Client: The target is a type II toxin-antitoxin system RelE/ParE family toxin from Gracilimonas.

Target sequence: MASDVTLFWSEKAIRDLENILEYLKSEWTTKEVNQFRTSLKYRLNLIKNYPKLFSPSTAKPNLRRSVLSKQTSIYYHINSQDQRVTIVRLFDNRMDIGKL

Starting minibinder: NRRRRIKKALLKALKKFVKKKGNKELDSAAEFFEEALSKVDSQEELQKLVDALVEALKDILGDDDAADLEAFVKEFRAVAAQ

Predicted starting complex, target first:
Amino acid sequence: MASDVTLFWSEKAIRDLENILEYLKSEWTTKEVNQFRTSLKYRLNLIKNYPKLFSPSTAKPNLRRSVLSKQTSIYYHINSQDQRVTIVRLFDNRMDIGKL
Amino acid sequence: NRRRRIKKALLKALKKFVKKKGNKELDSAAEFFEEALSKVDSQEELQKLVDALVEALKDILGDDDAADLEAFVKEFRAVAAQ
């Protein structure tokens, strides 16, 4: 089954990912960081292949939310012209204490 | 055929579970599952779609429904493996 959806990353989402990885590298083992990467890759593939399967966010109604873990959520937008999904933000509650 | 019978059983099980929970997000997930299921042409595709649905249900239901979800997923995967 080939997916026609193209996955794009916003500049903010790239920075979010970099910040999460930096936090994980500073506080956790290489094994745990690699587990995060593997989980993220798997979840992004699900989003790419089934973008409408995850629910719209109540807090951000023009975005959809996919939960990677108890700590990490992925927010994305489905382009109205179809076939494009943009990763808009990543949120990880371990590093953002007090920011919500 | 066998795949069509399995698809019908999966959809019936999902609709029953979703009706029991009465949640709009579950209704939406079930609707997309039904559409995607109609296009499945192999056991590999079926397993990938089932895996995706399970992850979506986990996103929607949270910890309060974890036991119900675990029981459903066990049955659901058993049906998919027939």
């Amino acid at each position: 089954m080939a997916s026609d959806v193209t996955l794009f990353w916003s500049e903010k989402a790239i920075r979010d990912l970099e910040n999460i990885l930096e936090y994980l590298k500073s506080e956790w083992t290489t094994k745990e960081v690699n587990q995060f990467r593997t989980s993220l890759k798997y979840r992004l593939n699900l989003i790419k292949n089934y973008p409408k399967l995850f629910s719209p966010s109540t807090a951000k109604p023009n975005l959809r939310r996919s939960v990677l873990s108890k700590q990490t959520s992925i927010y994305y937008h489905i382009n109205s012209q179809d076939q494009r999904v943009t990763i808009v933000r990543l949120f990880d509650n371990r590093m953002d204490i007090g920011k919500l | 055929n066998r795949r069509r019978r399995i698809k019908k059983a999966l959809l019936k099980a999902l609709k029953k579970f979703v009706k029991k929970k009465g949640n709009k997000e579950l209704d939406s997930a079930a609707e997309f599952f039904e559409e995607a299921l109609s296009k499945v042409d192999s056991q590999e595709e079926l397993q990938k779609l089932v895996d995706a649905l399970v992850e979506a249900l986990k996103d929607i239901l949270g910890d309060d429904d974890a036991a119900d979800l675990e029981a459903f997923v066990k049955e659901f995967r058993a049906v998919a493996a027939q």

Consultant: Every structure and outcome here is a prediction, with no affinity measurement behind it.

Client: Does L to Y at position 53 make this binder stickier to the target?

Consultant: No, it is predicted to be less sticky. The position lies in the binder's third helix, but neither version docks convincingly, so contacts cannot explain the drop. The starting design remains the running best.

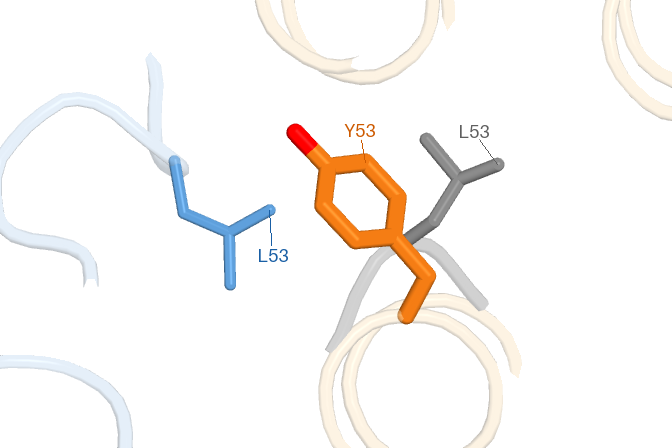
L to Y at binder position 53 beside target L53, with the old side chain gray, the new one orange and target residues blue. The close-ups each come from a single predicted structure, whose polar contacts are dashed; the text counts only contacts that most of the models share.

Client: Are E to K at position 25, A to P at position 56 and D to W at position 59 together likely to make it stickier?

Consultant: No, likely less sticky. Position 25 is in the second helix, the others in the third, and there is still no reliable binding arrangement. Proline tends to disrupt helices, but no single substitution can be blamed. None is kept.

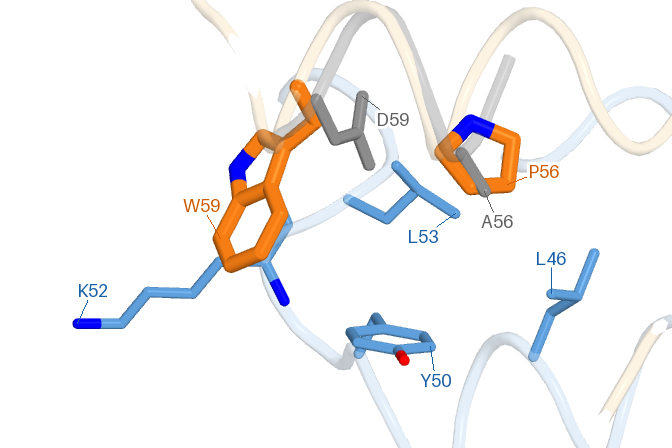
An overlay of D to W at position 59 and A to P at position 56, near target L46, Y50, K52 and L53.

Client: In which direction does D to Y at position 51 push binding?

Consultant: Nowhere; predicted binding stays about level. Trading a charge for an aromatic ring here in the third helix leaves the binder's placement uncertain, and the aspartate stays.

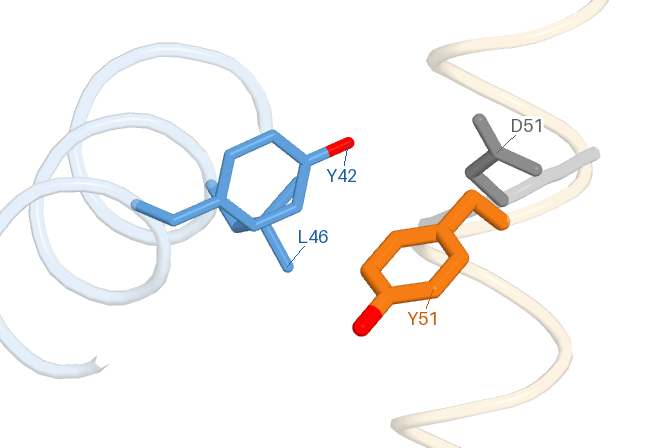
D to Y at position 51, with target Y42 and L46.

Client: Does K to L at position 48 weaken or strengthen the association?

Consultant: It strengthens it greatly in the prediction. The binder now docks in a credible way, with this third-helix leucine against target Y42, L46, N49 and Y50. That largely hydrophobic patch probably suits a nonpolar side chain better than a charged lysine. This variant becomes the running best.

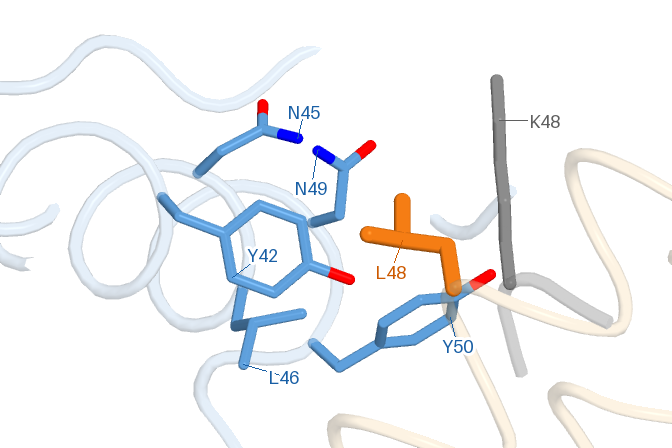
K to L at position 48, among target Y42, N45, L46, N49 and Y50.

Client: Consider F to Y at position 32. Does it raise, lower or preserve binding?

Consultant: It raises predicted binding by a wide margin. From the second helix, the phenylalanine rests against target K52, while the tyrosine also reaches target Y50 and L53. The added hydroxyl may make the ring more comfortable beside a partly polar loop, though no hydrogen bond is evident. The running best now carries L48 and Y32.

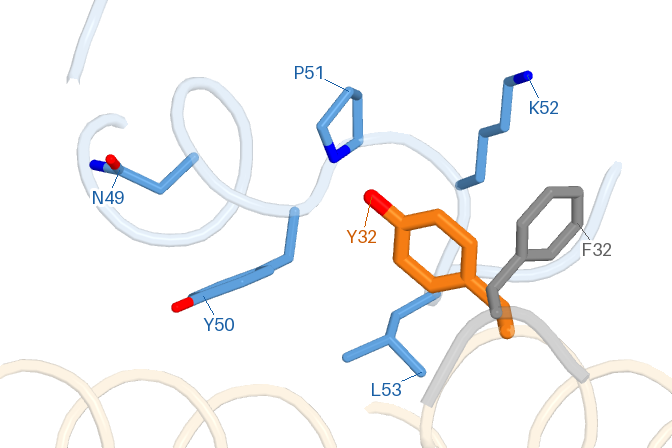
F to Y at position 32, beside target N49 through L53.

Client: Would L to K at position 53 make the binder better?

Consultant: Probably not; it looks far worse. The binder's L53 lies against the target's own L53, and with lysine the model no longer places the binder reliably. A charge in that hydrophobic contact is presumably costly, so the leucine stays.

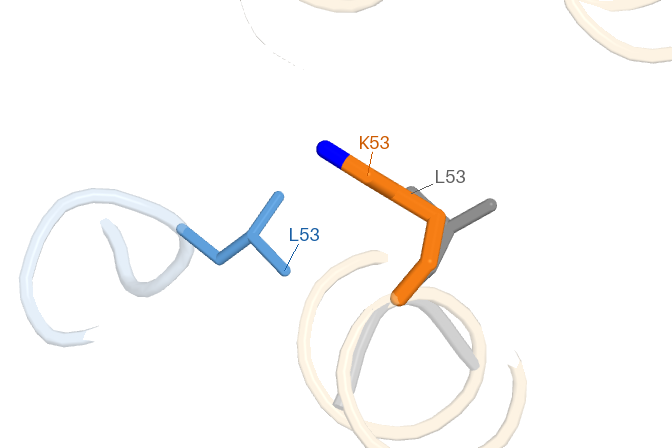
An overlay of L to K at binder position 53, next to target L53.

Client: Does D to Y at position 59 make the binder stickier?

Consultant: No, it is predicted to be much less sticky. The aspartate touches target V67 and hydrogen-bonds to its backbone. Tyrosine spreads over target S55, R65 and V67 but loses that bond, which suggests that pairing with this strand's backbone matters more than covering it. The substitution is dropped.

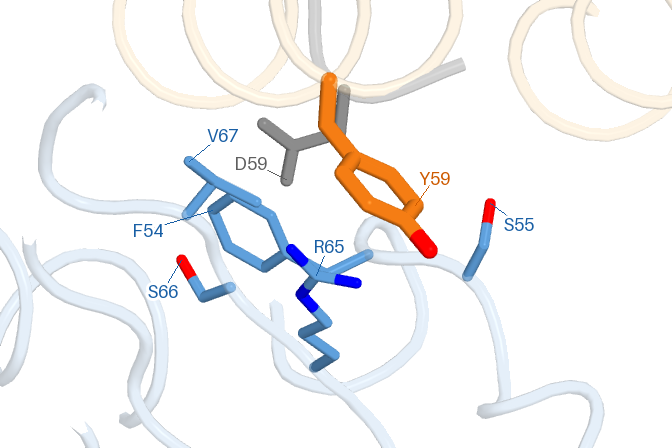
D to Y at position 59, with target F54, S55, R65, S66 and V67.

Client: Is L to I at position 49 likely to make it stickier?

Consultant: No, likely far less sticky. This third-helix leucine sits against target Y50, and with isoleucine the docking becomes uncertain. Isoleucine is equally greasy but branches closer to the backbone, which may suit both the helix and the local fit less well. Leucine is retained.

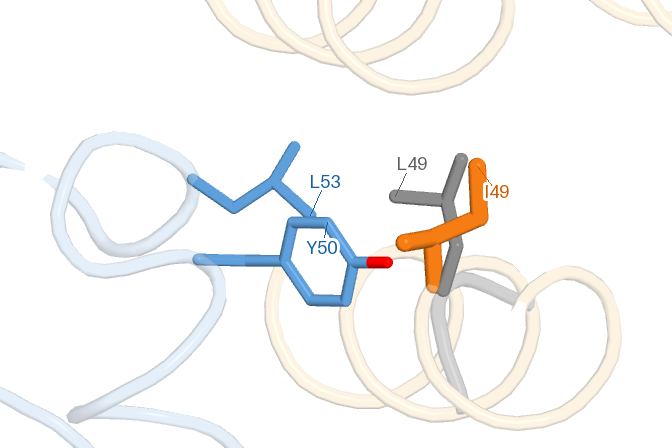
An overlay of L to I at position 49, near target Y50 and L53.

Client: Which way does L to V at position 14 push binding?

Consultant: Neither way, as modelled. This first-helix position makes no lasting contact with the target in either form. Elsewhere, the backbone of binder E45 gains a hydrogen bond to target Y50, while binder D51 loses touch with target L46. The running best is unchanged.

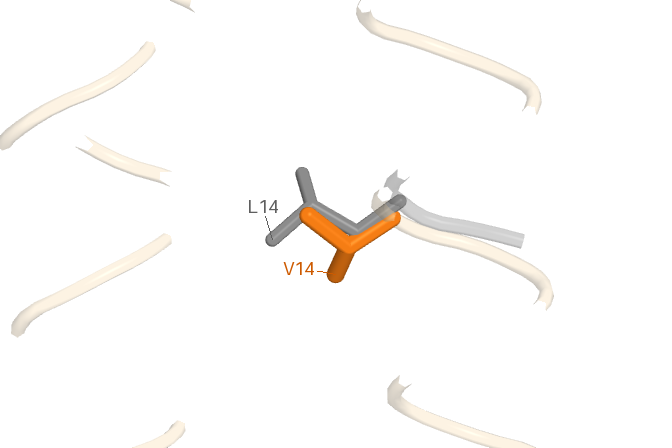
L to V at position 14, with no target residue near enough to draw.

Client: Does Y to A at position 32 weaken or strengthen the association?

Consultant: It strengthens the predicted association. Alanine keeps the contacts with target K52 and L53 and gives up the one with Y50, which now hydrogen-bonds to the backbone of binder E45. That bond also appears with valine at position 14, without benefit, so the contacts do not fully explain the gain. Alanine's preference for helices may help. The running best now has A32 and L48.

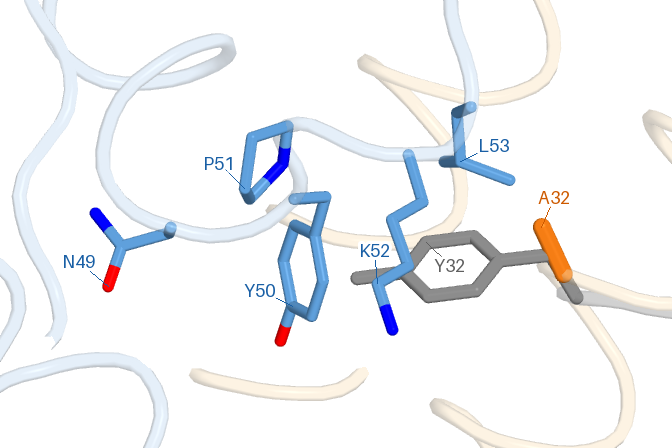
Y to A at position 32, beside target N49 through L53.

Client: Consider E to Q at position 55. Does it raise, lower or preserve binding?

Consultant: It roughly preserves predicted binding. The glutamate, in the third helix, lies against target R43 and F54 and forms a salt bridge with R43. Glutamine keeps the packing and substitutes a hydrogen bond, so a neutral polar partner seems sufficient for that arginine. With nothing gained, glutamate stays.

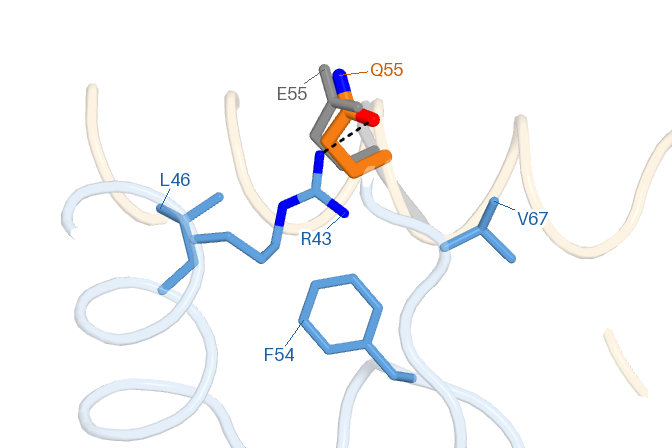
E to Q at position 55, with target R43, L46, F54 and V67.

Client: Would A to P at position 32, V to F at position 40 and L to I at position 48 make the binder better?

Consultant: Probably not; it looks far worse, and no dependable complex forms. Binder A32 and L48 are both interface residues in the running best, while V40, in a loop, only grazes target Y50. Proline in a helix or a reshaped side chain at 48 could be responsible, but the effects cannot be separated. All are discarded.

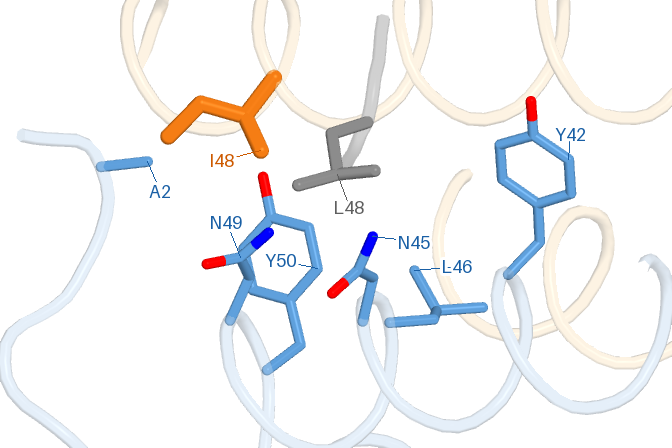
L to I at position 48, among target A2, Y42, N45, L46, N49 and Y50.

Client: Do V to I at position 40, L to I at position 49 and E to K at position 55 make it stickier?

Consultant: No, much less sticky by prediction, with no trustworthy docking. Isoleucine at 49 is already unfavorable alone, and lysine at 55 would put a positive charge where glutamate pairs with target R43. Their shares of the loss are unknown, as is that of position 40. The running best stands.

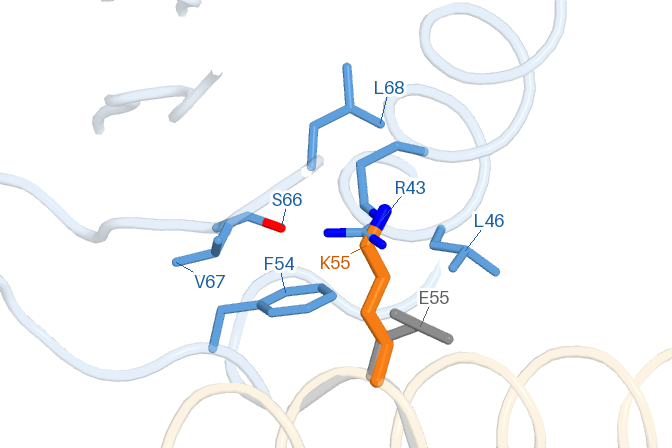
An overlay of E to K at position 55, near target R43, L46, F54, S66, V67 and L68.

Client: Is L to F at position 49 likely to make it stickier?

Consultant: No, likely far less sticky. Phenylalanine keeps the contact with target Y50 and adds target L53. Binder E25 gains a hydrogen bond to target S55 and binder F33 meets target L53, but binder A32 loses target K52 and L53. The larger ring may shift how the second helix sits, and it is not kept.

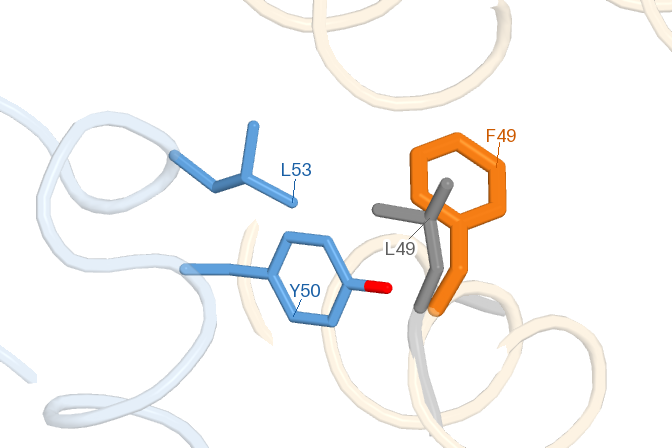
L to F at position 49, with target Y50 and L53.

Client: In which direction do E to H at position 25, E to K at position 55 and I to V at position 60 push binding?

Consultant: Sharply downward in the prediction, and the binder's placement becomes unclear. Binder E25 and I60 only brush target S55 beforehand, so repulsion between the new lysine and target R43 is a plausible cause, though that substitution is not isolated. None carries forward.

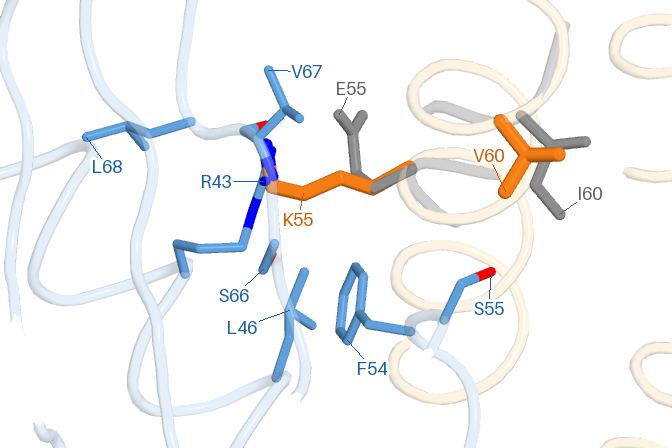
An overlay of E to K at position 55 and I to V at position 60, near target R43, F54, S55 and V67.

Client: Does E to N at position 25 weaken or strengthen the association?

Consultant: It is predicted to do neither. Both side chains only skim target S55, so this position probably contributes little in either form. Glutamate remains.

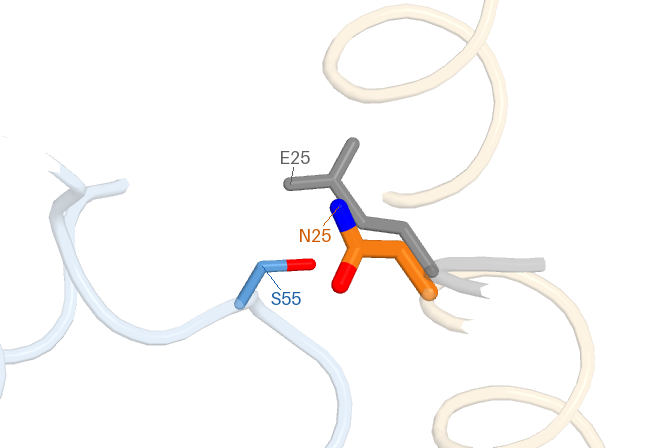
E to N at position 25, near target S55.

Client: Consider L to I at position 49, now with alanine at 32. Does it raise, lower or preserve binding?

Consultant: It lowers predicted binding steeply. This time the binder docks and isoleucine still meets target Y50, but the hydrogen bond from the binder's E45 backbone to Y50 disappears, as does the packing of binder E55 on target F54. Leucine's shape seems to seat the whole helix better, and it stays.

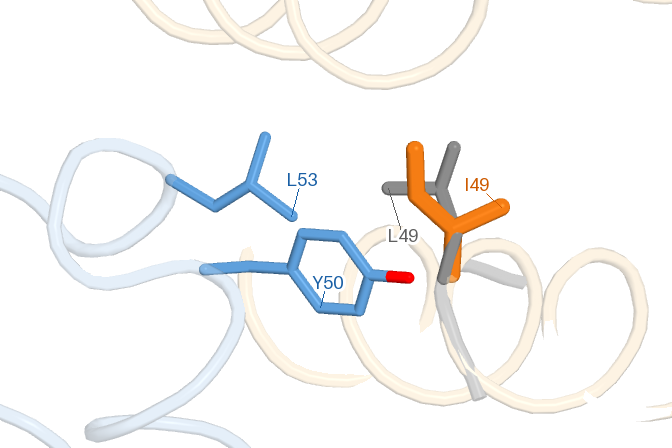
L to I at position 49, with target Y50 and L53.

Client: Would A to Y at position 32, D to Q at position 59 and I to D at position 60 make the binder better?

Consultant: Probably, yes; predicted binding improves. Tyrosine regains target Y50 alongside K52 and L53. Glutamine, longer than aspartate and able both to donate and to accept, hydrogen-bonds to the backbone of target R65 as well as V67. Aspartate at 60 hydrogen-bonds to target S55, which isoleucine hardly reaches, and binder L53 gains packing against target L53. No single substitution can take the credit, and all three enter the running best.

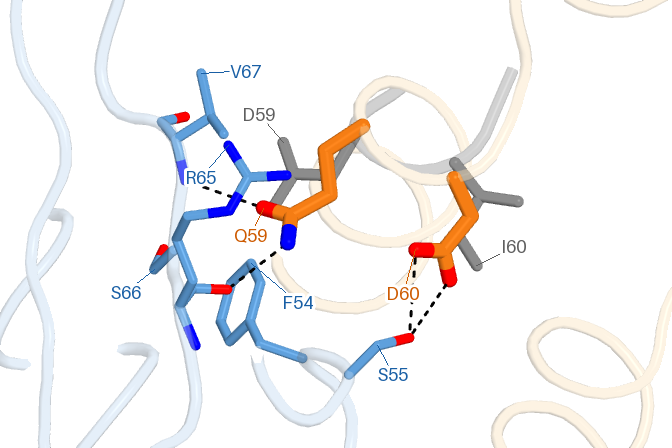
D to Q at position 59 and I to D at position 60, with target F54, S55, R65, S66 and V67.

Client: Which design is best overall?

Consultant: That last variant, which has a confidently modelled interface and is predicted to bind far better than the start. Its substitutions are F to Y at position 32, K to L at position 48, D to Q at position 59 and I to D at position 60.

Final sequence: NRRRRIKKALLKALKKFVKKKGNKELDSAAEYFEEALSKVDSQEELQLLVDALVEALKQDLGDDDAADLEAFVKEFRAVAAQ

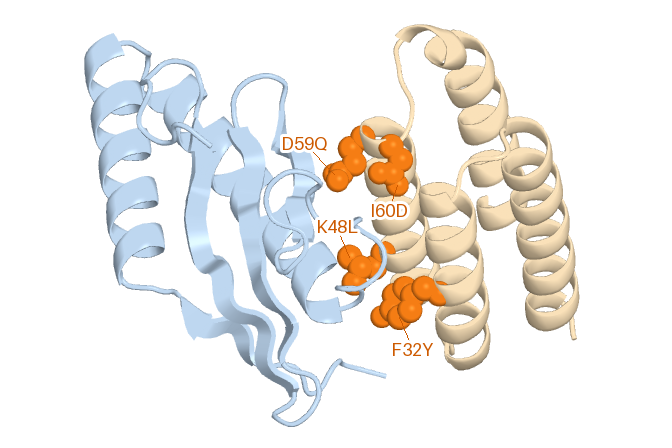
The whole final complex, with the target pale blue, the binder pale orange and side chains that differ from the start as orange spheres.

Client: What does this target want from a binder?

Consultant: The predictions favor a helix with a hydrophobic center and polar edges. Binder L48 covers target Y42, L46, N49 and Y50, binder L49 meets target Y50, and binder L53 meets target L53. Small alanines at binder positions 36, 52 and 56 fill in against target L46, Y50, L53 and F54. At binder position 32, beside the target loop, tyrosine is favored over phenylalanine, and alanine also serves well.

Around that center, binder D51 hydrogen-bonds to target Y42, and glutamate or glutamine at 55 partners target R43. Binder Q59 and D60, favored as part of a combined change, reach the backbone of target R65 and V67 and target S55, respectively.

The predictions disfavor lysine at 48 or 53, isoleucine or phenylalanine at 49, and tyrosine at 59. Lysine at 55 and proline in the interface helices also look risky, though that evidence comes only from combined substitutions.